Client: The target is a DUF4154 domain-containing protein from Pseudomonadales: MLRALVYTLGVLLSSLGYAEDEAQLKAAFVYNFTKYVTWPLATEQANGQLRVCVSGKGAYTDELSQLAGREVRTFRIEVVNLSMGDALDGCQVVYVTGEDVRKILPKTQDKAILTISDDPDFVERGGIIGLITEGRRIRFDINLGRAKASQLQISSRLLQLARRVE

The starting nanobody, numbered sequentially like the target: DVQLVESGGGLVQAGGSLGLSCAASGTIDFPLRYGWYRQAPGKQREMVATSTSSGRTYYADSAKGRFTISRDNAKNTVYLQMNSLKPEDTAVYYCNYRIFPLPDWDKNYWGQGTQVTVSS

Predicted structure:
Amino acid sequence: MLRALVYTLGVLLSSLGYAEDEAQLKAAFVYNFTKYVTWPLATEQANGQLRVCVSGKGAYTDELSQLAGREVRTFRIEVVNLSMGDALDGCQVVYVTGEDVRKILPKTQDKAILTISDDPDFVERGGIIGLITEGRRIRFDINLGRAKASQLQISSRLLQLARRVE
Amino acid sequence: DVQLVESGGGLVQAGGSLGLSCAASGTIDFPLRYGWYRQAPGKQREMVATSTSSGRTYYADSAKGRFTISRDNAKNTVYLQMNSLKPEDTAVYYCNYRIFPLPDWDKNYWGQGTQVTVSS
């Protein structure tokens, strides 16, 4: 086995695109967020699935698909790709970015859906969790008021880790 | 403050198997990535297997098909199952965690290492 292959695997985690490694870590953030957010009691008791609905295409969709089958409390995570015009009633989490934010975010407003994006100013536009890349760090902002309006409870432990809470 | 403790190393004949464990002794609130690295005498430390907390796994070519990384979330313990061991696998094996919010995303917690020796 060539020694270069060991360095190449380490390099593959970071070298073919800083954006790909970033996408991998953002997916880990999404998974962790689900551990600190509680949906309404009927939802927590009703089914065995926590549906993560993902809008768009990119490295992030591939990485978020890895959440499928993982467990959170009594949930088992299911990952689905949203199509134009899909109903959001089955979603517990919506990850949305780019042009789709304008189209999808308003449809979430009266539902118990945790909205997550890495788009700039996501929280200011009515999203719940905004991911922010600052150099070699990923941080996040939380709109607690929006979360409460959506009947979601966010653990104080997650709030303490946020860059900003409003 | 997190301390990582590896166990399960030892002497094994070629073709044999070993299971390594890495227990975290502190609170792990927000794990992002975990894995196993190894360092043979006179060589640089190299990745063996890693996993993101979202479930994506990566293996060095020398480990693929023989080694399996896993985690028990309830116990905050990471495992490396090593099968079909070869003398070339002889090294000190280190476990590693990347946990938010370390200052930079390239910062990690490391264990003290456990020796694996594979005799021919």

Consultant: All structures and binding effects here are predictions, not measurements.

Client: The first mutant has proline 31 to valine, serine 53 to glycine, tyrosine 58 to asparagine and tryptophan 105 to glutamine. Which way does binding move?

Consultant: Predicted binding deteriorates, so the starting design remains the reference. The nanobody docks differently, losing backbone hydrogen bonds from Pro31 to target Asn32 and Ser53 to target Arg70. Tyr58's hydrogen bond to target Gln24 also goes, as does Trp105's packing around target Leu25 and Ile138. No single replacement can be blamed.

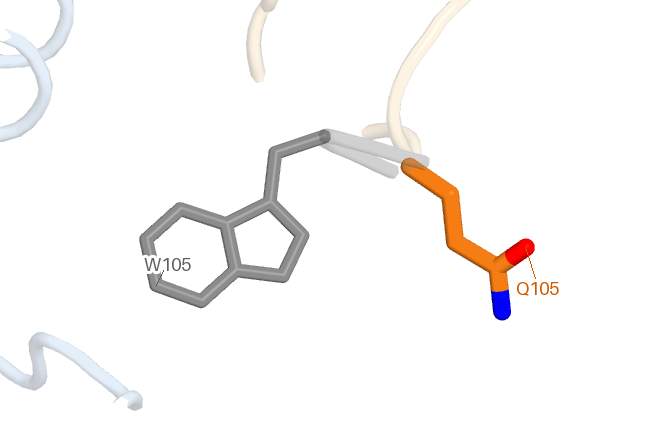
Tryptophan 105 to glutamine, with the old binder overlaid on the new pose, old side chain gray, new orange, and no target residues (otherwise blue) within range. Throughout, dashed lines are the polar contacts of just the one model drawn; the description keeps to bonds found in a majority of the models.

Client: What happens to affinity with tyrosine 58 to tryptophan and phenylalanine 100 to aspartate?

Consultant: Predicted affinity falls sharply, and no reliable binding arrangement emerges. In the reference, CDR3's Phe100 rests against target Phe29, Phe140 and Leu161. A charge probably suits that greasy patch poorly, though tryptophan could also disturb the contact with target Gln24.

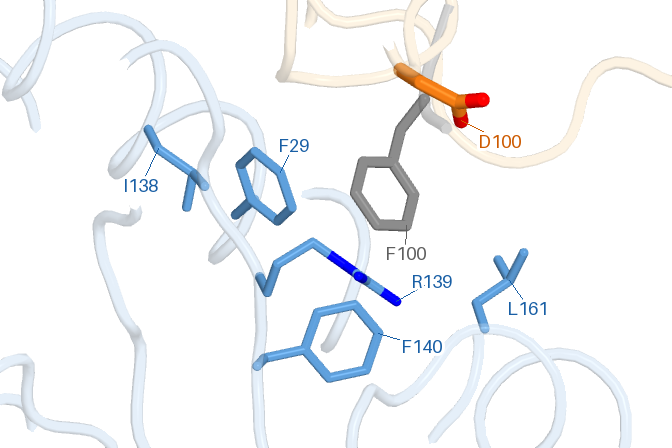
Phenylalanine 100 to aspartate, overlaid on the reference pose near target Phe29, Phe140 and Leu161.

Client: Serine 54 to arginine: keep or toss?

Consultant: Toss; predicted binding is much worse, with no dependable placement. Ser54, in CDR2, fits against target Ala27 and Leu67. Arginine is probably too long for that space, and brings positive charge near target Arg70.

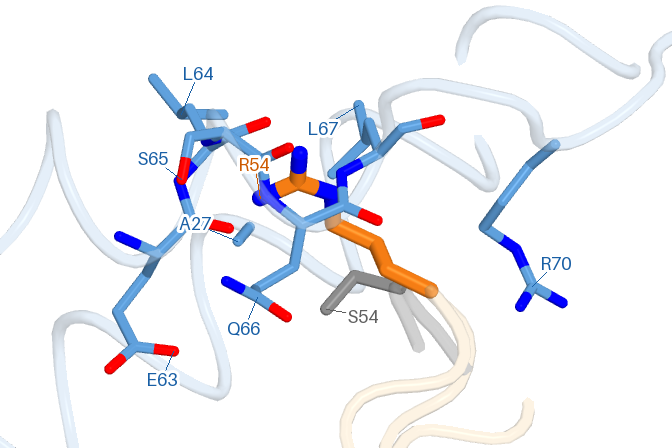
Serine 54 to arginine, overlaid on the reference pose near target Ala27, Leu67 and Arg70.

Client: Which direction for phenylalanine 30 to tyrosine, arginine 33 to alanine, glycine 55 to glutamate and phenylalanine 100 to methionine?

Consultant: Steeply downward in the prediction, with the docking uncertain. CDR1's Phe30 nestles among target Phe29, Phe33, Leu158 and Leu161, where a hydroxyl may be unwelcome. Alanine cannot reproduce Arg33's salt bridge to target Asp21. Gly55 only grazes the target, while Phe100 supplies hydrophobic packing. These effects cannot be separated.

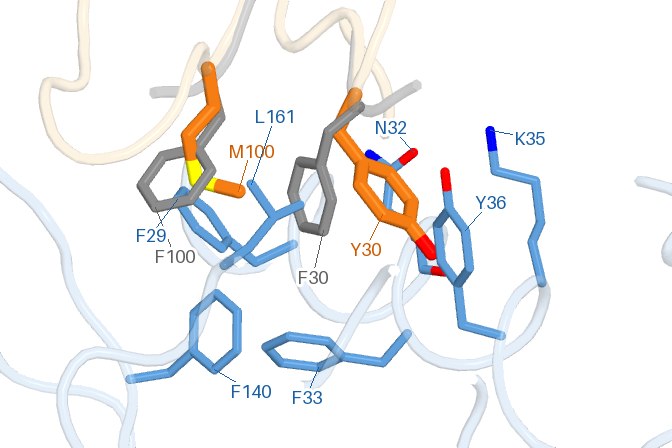
Phenylalanine 30 to tyrosine and phenylalanine 100 to methionine, overlaid on the reference pose near target Phe29, Phe33 and Leu161.

Client: How does affinity respond to tyrosine 59 to phenylalanine?

Consultant: Computed affinity drops heavily, and no trustworthy complex forms. Tyr59, in CDR2, has no lasting contact with the target, so the contacts don't explain this.

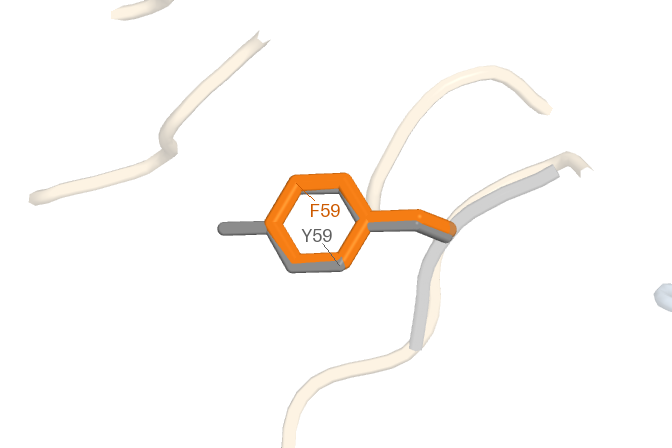
Tyrosine 59 to phenylalanine, overlaid on the reference pose, with no target residue nearby.

Client: Keep or toss tryptophan 105 to valine?

Consultant: Toss; modelled binding worsens. This CDR3 tryptophan lies against target Tyr18, Glu22, Leu25, Arg136 and Ile138, and hydrogen bonds to Arg136's backbone. Valine holds none of these, and the nanobody shifts. The broad ring apparently helps in the starting arrangement.

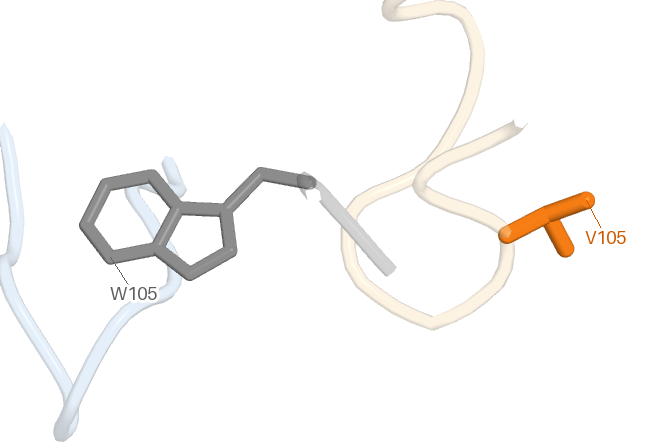
Tryptophan 105 to valine, with the old binder overlaid on the new pose and no target residue nearby.

Client: Which way does binding go with aspartate 29 to leucine, serine 54 to alanine, phenylalanine 100 to leucine and tryptophan 105 to glutamine?

Consultant: Predicted binding improves, and this mutant becomes the reference. Leu29, in CDR1, keeps the backbone hydrogen bond to target Tyr36 and trades a salt bridge with target Arg157 for packing against it. Ala54 still meets target Ala27, and Leu100 target Phe29, while Gln105 merely brushes target Arg137. The nanobody shifts, and its Asn73 gains a hydrogen bond to target Tyr31. No replacement earns individual credit, but Trp105 is evidently dispensable in this combination.

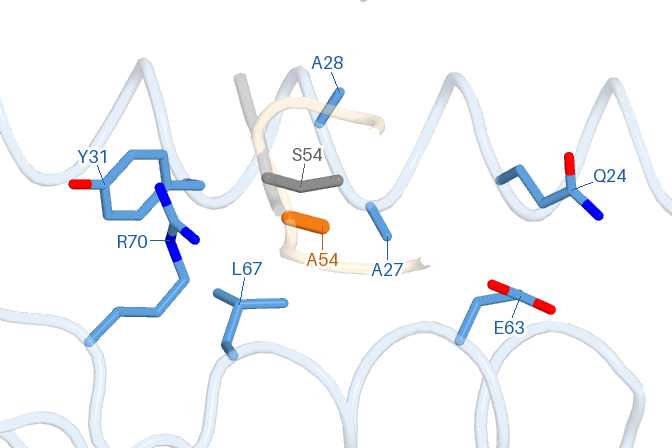
Serine 54 to alanine near target Ala27, Ala28 and Leu67.

Client: What becomes of affinity with phenylalanine 30 to isoleucine, arginine 98 to histidine, leucine 100 to proline and aspartate 106 to asparagine?

Consultant: Expected affinity plunges, leaving no credible docking. Arg98 and Asp106 only skim the target, whereas Phe30 and Leu100 both press on target Phe29. Isoleucine may fill the ring's space badly, and proline may distort CDR3, but neither is tested alone.

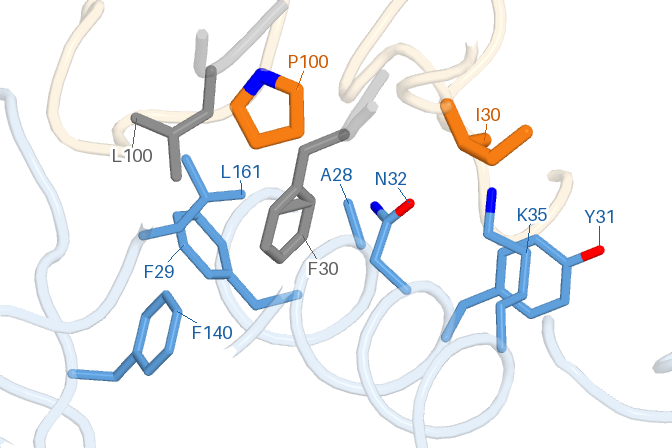
Phenylalanine 30 to isoleucine and leucine 100 to proline, overlaid on the reference pose near target Phe29, Phe140 and Leu161.

Client: Threonine 27 to isoleucine, phenylalanine 30 to methionine, leucine 102 to phenylalanine and aspartate 104 to glutamine: keep or toss?

Consultant: Toss; computed binding is far weaker, and the placement unresolved. Thr27 and Leu102 are peripheral, and Asp104 bonds to target Arg137 through its backbone. Losing Phe30's rigid, flat ring is a plausible cause, though the other replacements may contribute.

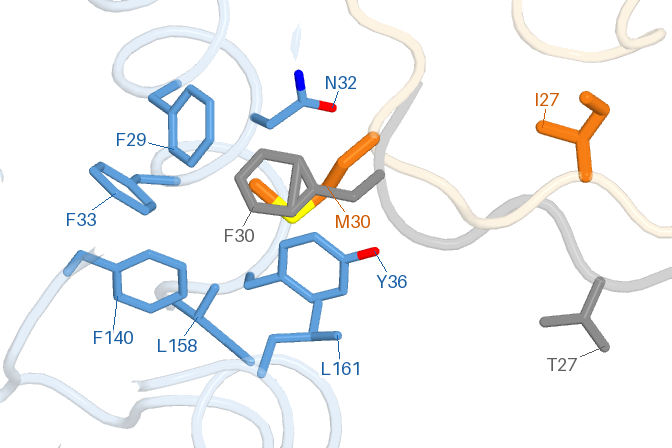
Phenylalanine 30 to methionine and threonine 27 to isoleucine, with target Phe29, Phe33, Tyr36 and Leu158.

Client: And the direction for phenylalanine 30 to histidine alone?

Consultant: Predicted binding deteriorates greatly, with no convincing fit. This isolates position 30, which in the reference contacts target Phe29, Asn32, Phe33, Phe140, Leu158 and Leu161. Histidine is aromatic but smaller and more polar, suggesting that the pocket needs hydrophobic bulk as well as flatness.

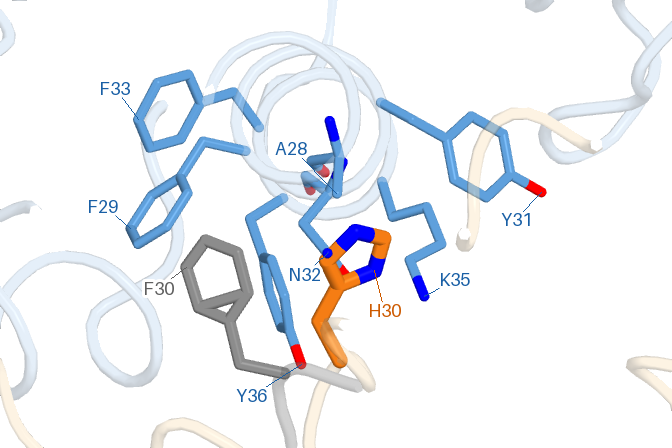
Phenylalanine 30 to histidine, overlaid on the reference pose near target Phe29, Asn32 and Phe33.

Client: What does affinity do with leucine 32 to glycine, serine 53 to asparagine, leucine 102 to glycine and asparagine 108 to aspartate?

Consultant: It falls a long way in the prediction, and the complex is poorly defined. Glycine removes the side chain with which Leu32 covers target Leu25 and Phe29. Asparagine may crowd Ser53's spot against target Ala28. Leu102 and Asn108 offer little direct contact, although glycine could loosen CDR3.

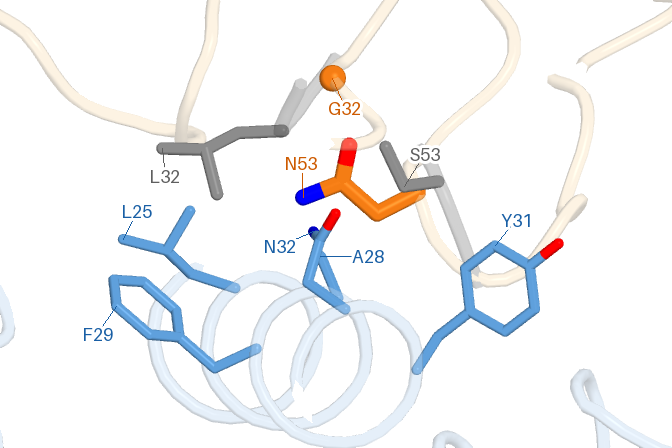
Serine 53 to asparagine and leucine 32 to glycine, overlaid on the reference pose near target Leu25, Ala28 and Phe29.

Client: Keep or toss leucine 32 to phenylalanine with arginine 98 to methionine?

Consultant: Toss; modelled binding worsens severely, without a reliable docking. Phenylalanine may be too bulky for Leu32's place against target Leu25 and Phe29. Arg98 has only glancing contact with target Leu25 and Arg136, but its replacement could matter too.

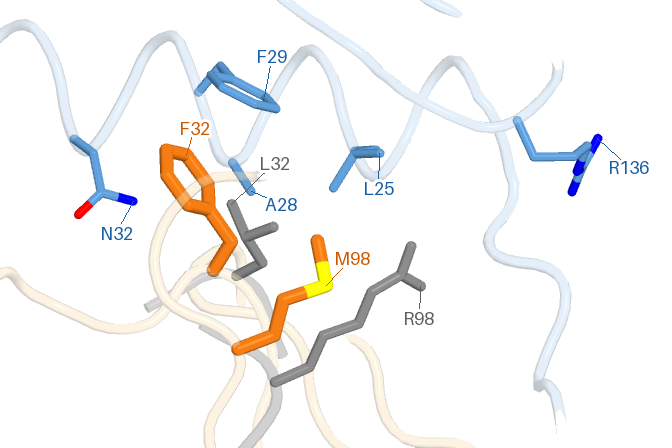
Leucine 32 to phenylalanine and arginine 98 to methionine near target Leu25, Phe29 and Arg136.

Client: Where does binding head with leucine 32 to phenylalanine, glycine 55 to glutamine, arginine 56 to asparagine and aspartate 106 to glycine?

Consultant: Sharply downward, as computed, with no settled placement. Besides the possible crowding at position 32, asparagine cannot maintain Arg56's salt bridge to target Glu63. Gly55 and Asp106 make only faint contacts. The cause remains ambiguous.

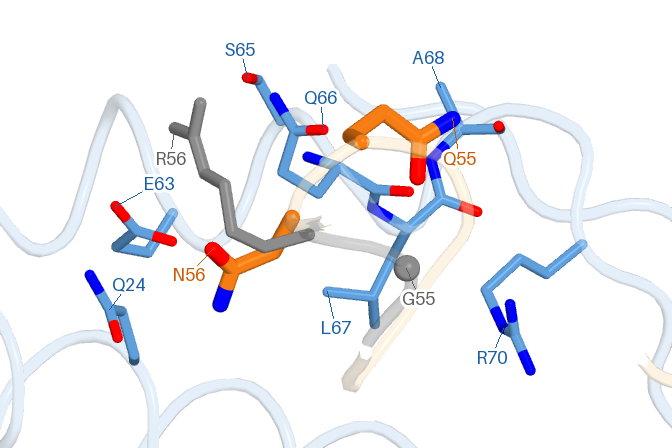
Arginine 56 to asparagine and glycine 55 to glutamine, overlaid on the reference pose near target Glu63, Gln66 and Arg70.

Client: What happens to affinity with proline 101 to tyrosine?

Consultant: Predicted affinity rises, making this the reference. Both residues only brush target Leu161, so contacts don't account for the gain. Removing proline's backbone constraint might let CDR3 settle more comfortably.

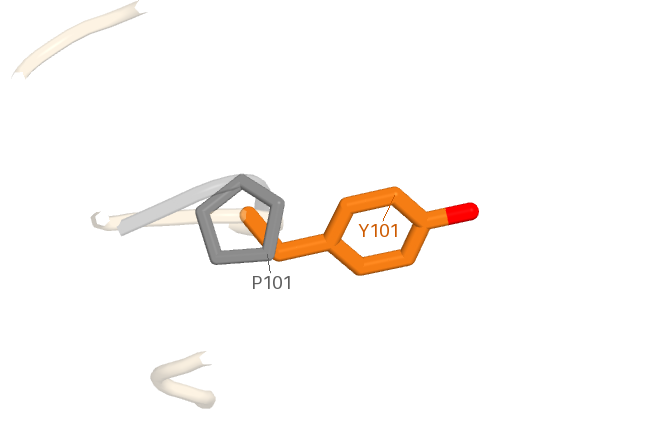
Proline 101 to tyrosine, with no target residue close enough to show.

Client: Tyrosine 58 to isoleucine with arginine 98 to tyrosine: keep or toss?

Consultant: Keep; predicted binding improves, and the reference now includes both. Ile58 gives up the hydrogen bond to target Gln24, which the binder's Arg56 now lies against. Tyr98 rests on target Leu25, as Arg98 does in the preceding reference, and an uncharged ring may suit that leucine better. Ala54 also reaches target Leu67, and Asp106 forms a salt bridge with target Arg137. The credit belongs to the pair.

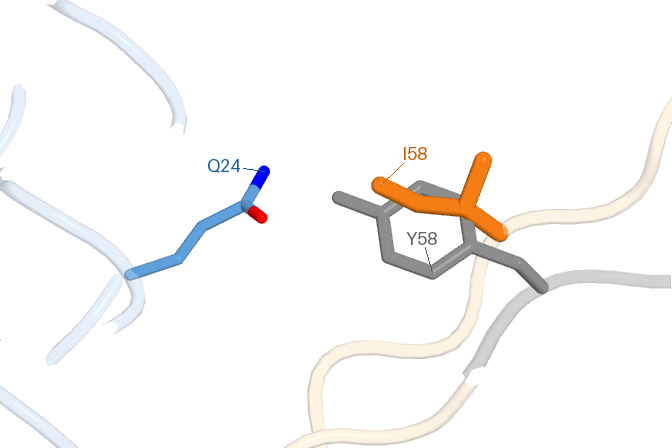
Tyrosine 58 to isoleucine beside target Gln24.

Client: Which direction for leucine 29 to aspartate, alanine 54 to serine, tyrosine 98 to asparagine and leucine 100 to phenylalanine?

Consultant: Predicted binding deteriorates greatly, so the reference stands. The nanobody docks differently: Asp29 leaves target Tyr36 and Arg157 for a salt bridge with target Lys35, and Ser54 swaps its hydrophobic packing for a hydrogen bond to target Glu63. Asn98 loses target Leu25, and Phe100 retains target Phe29 but not Leu161. The new polar contacts apparently fail to compensate.

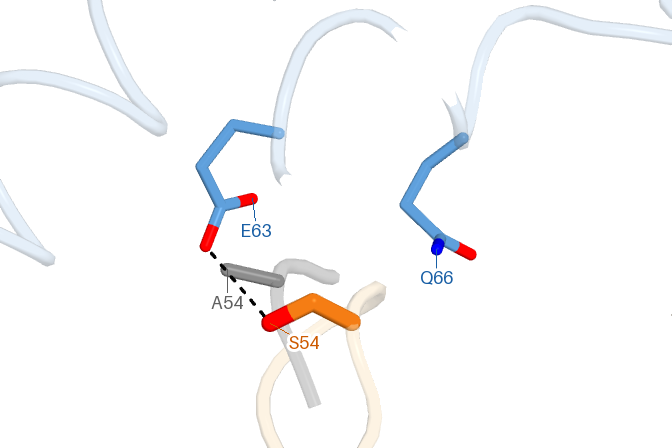
Alanine 54 to serine near target Glu63 and Gln66, with the old binder overlaid on the new pose.

Client: Which design is best overall?

Consultant: The one carrying Leu29, Ala54, Ile58, Tyr98, Leu100, Tyr101 and Gln105. Its predicted binding is far better than the starting design's, and its interface is modelled with confidence.

Its sequence is: DVQLVESGGGLVQAGGSLGLSCAASGTILFPLRYGWYRQAPGKQREMVATSTSAGRTIYADSAKGRFTISRDNAKNTVYLQMNSLKPEDTAVYYCNYYILYLPDQDKNYWGQGTQVTVSS

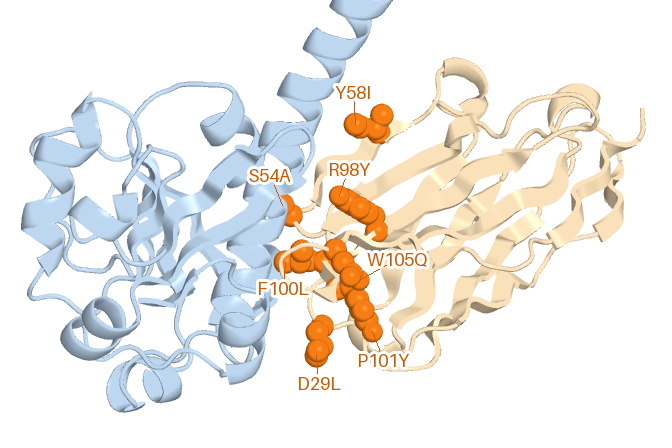
The final complex, target pale blue and binder pale orange, with side chains that differ from the start as orange spheres.

Client: What does this target want from a binder?

Consultant: The predictions favor hydrophobic coverage of the target's helices around Leu25, Phe29, Phe33, Leu158 and Leu161. The binder supplies it through Phe30, the best-supported anchor, with leucines at 32 and 100 and tyrosine at 98. Leu29 rests against target Arg157, and small side chains at 53 and 54 fit against target Ala28, Ala27 and Leu67.

Around that core, they favor complementary charges: binder Arg33 with target Asp21, Arg56 with target Glu63, and Asp106 with target Arg137. Backbone hydrogen bonds from binder positions 29, 31, 53 and 104 complete the interface. Tyrosines at 59 and 101 are preferred for reasons the contacts leave open.

Avoid a polar ring at 30 and a long, charged side chain at 54. Charge or proline at 100, and glycine or phenylalanine at 32, also look unfavorable, though that evidence comes only from combined replacements.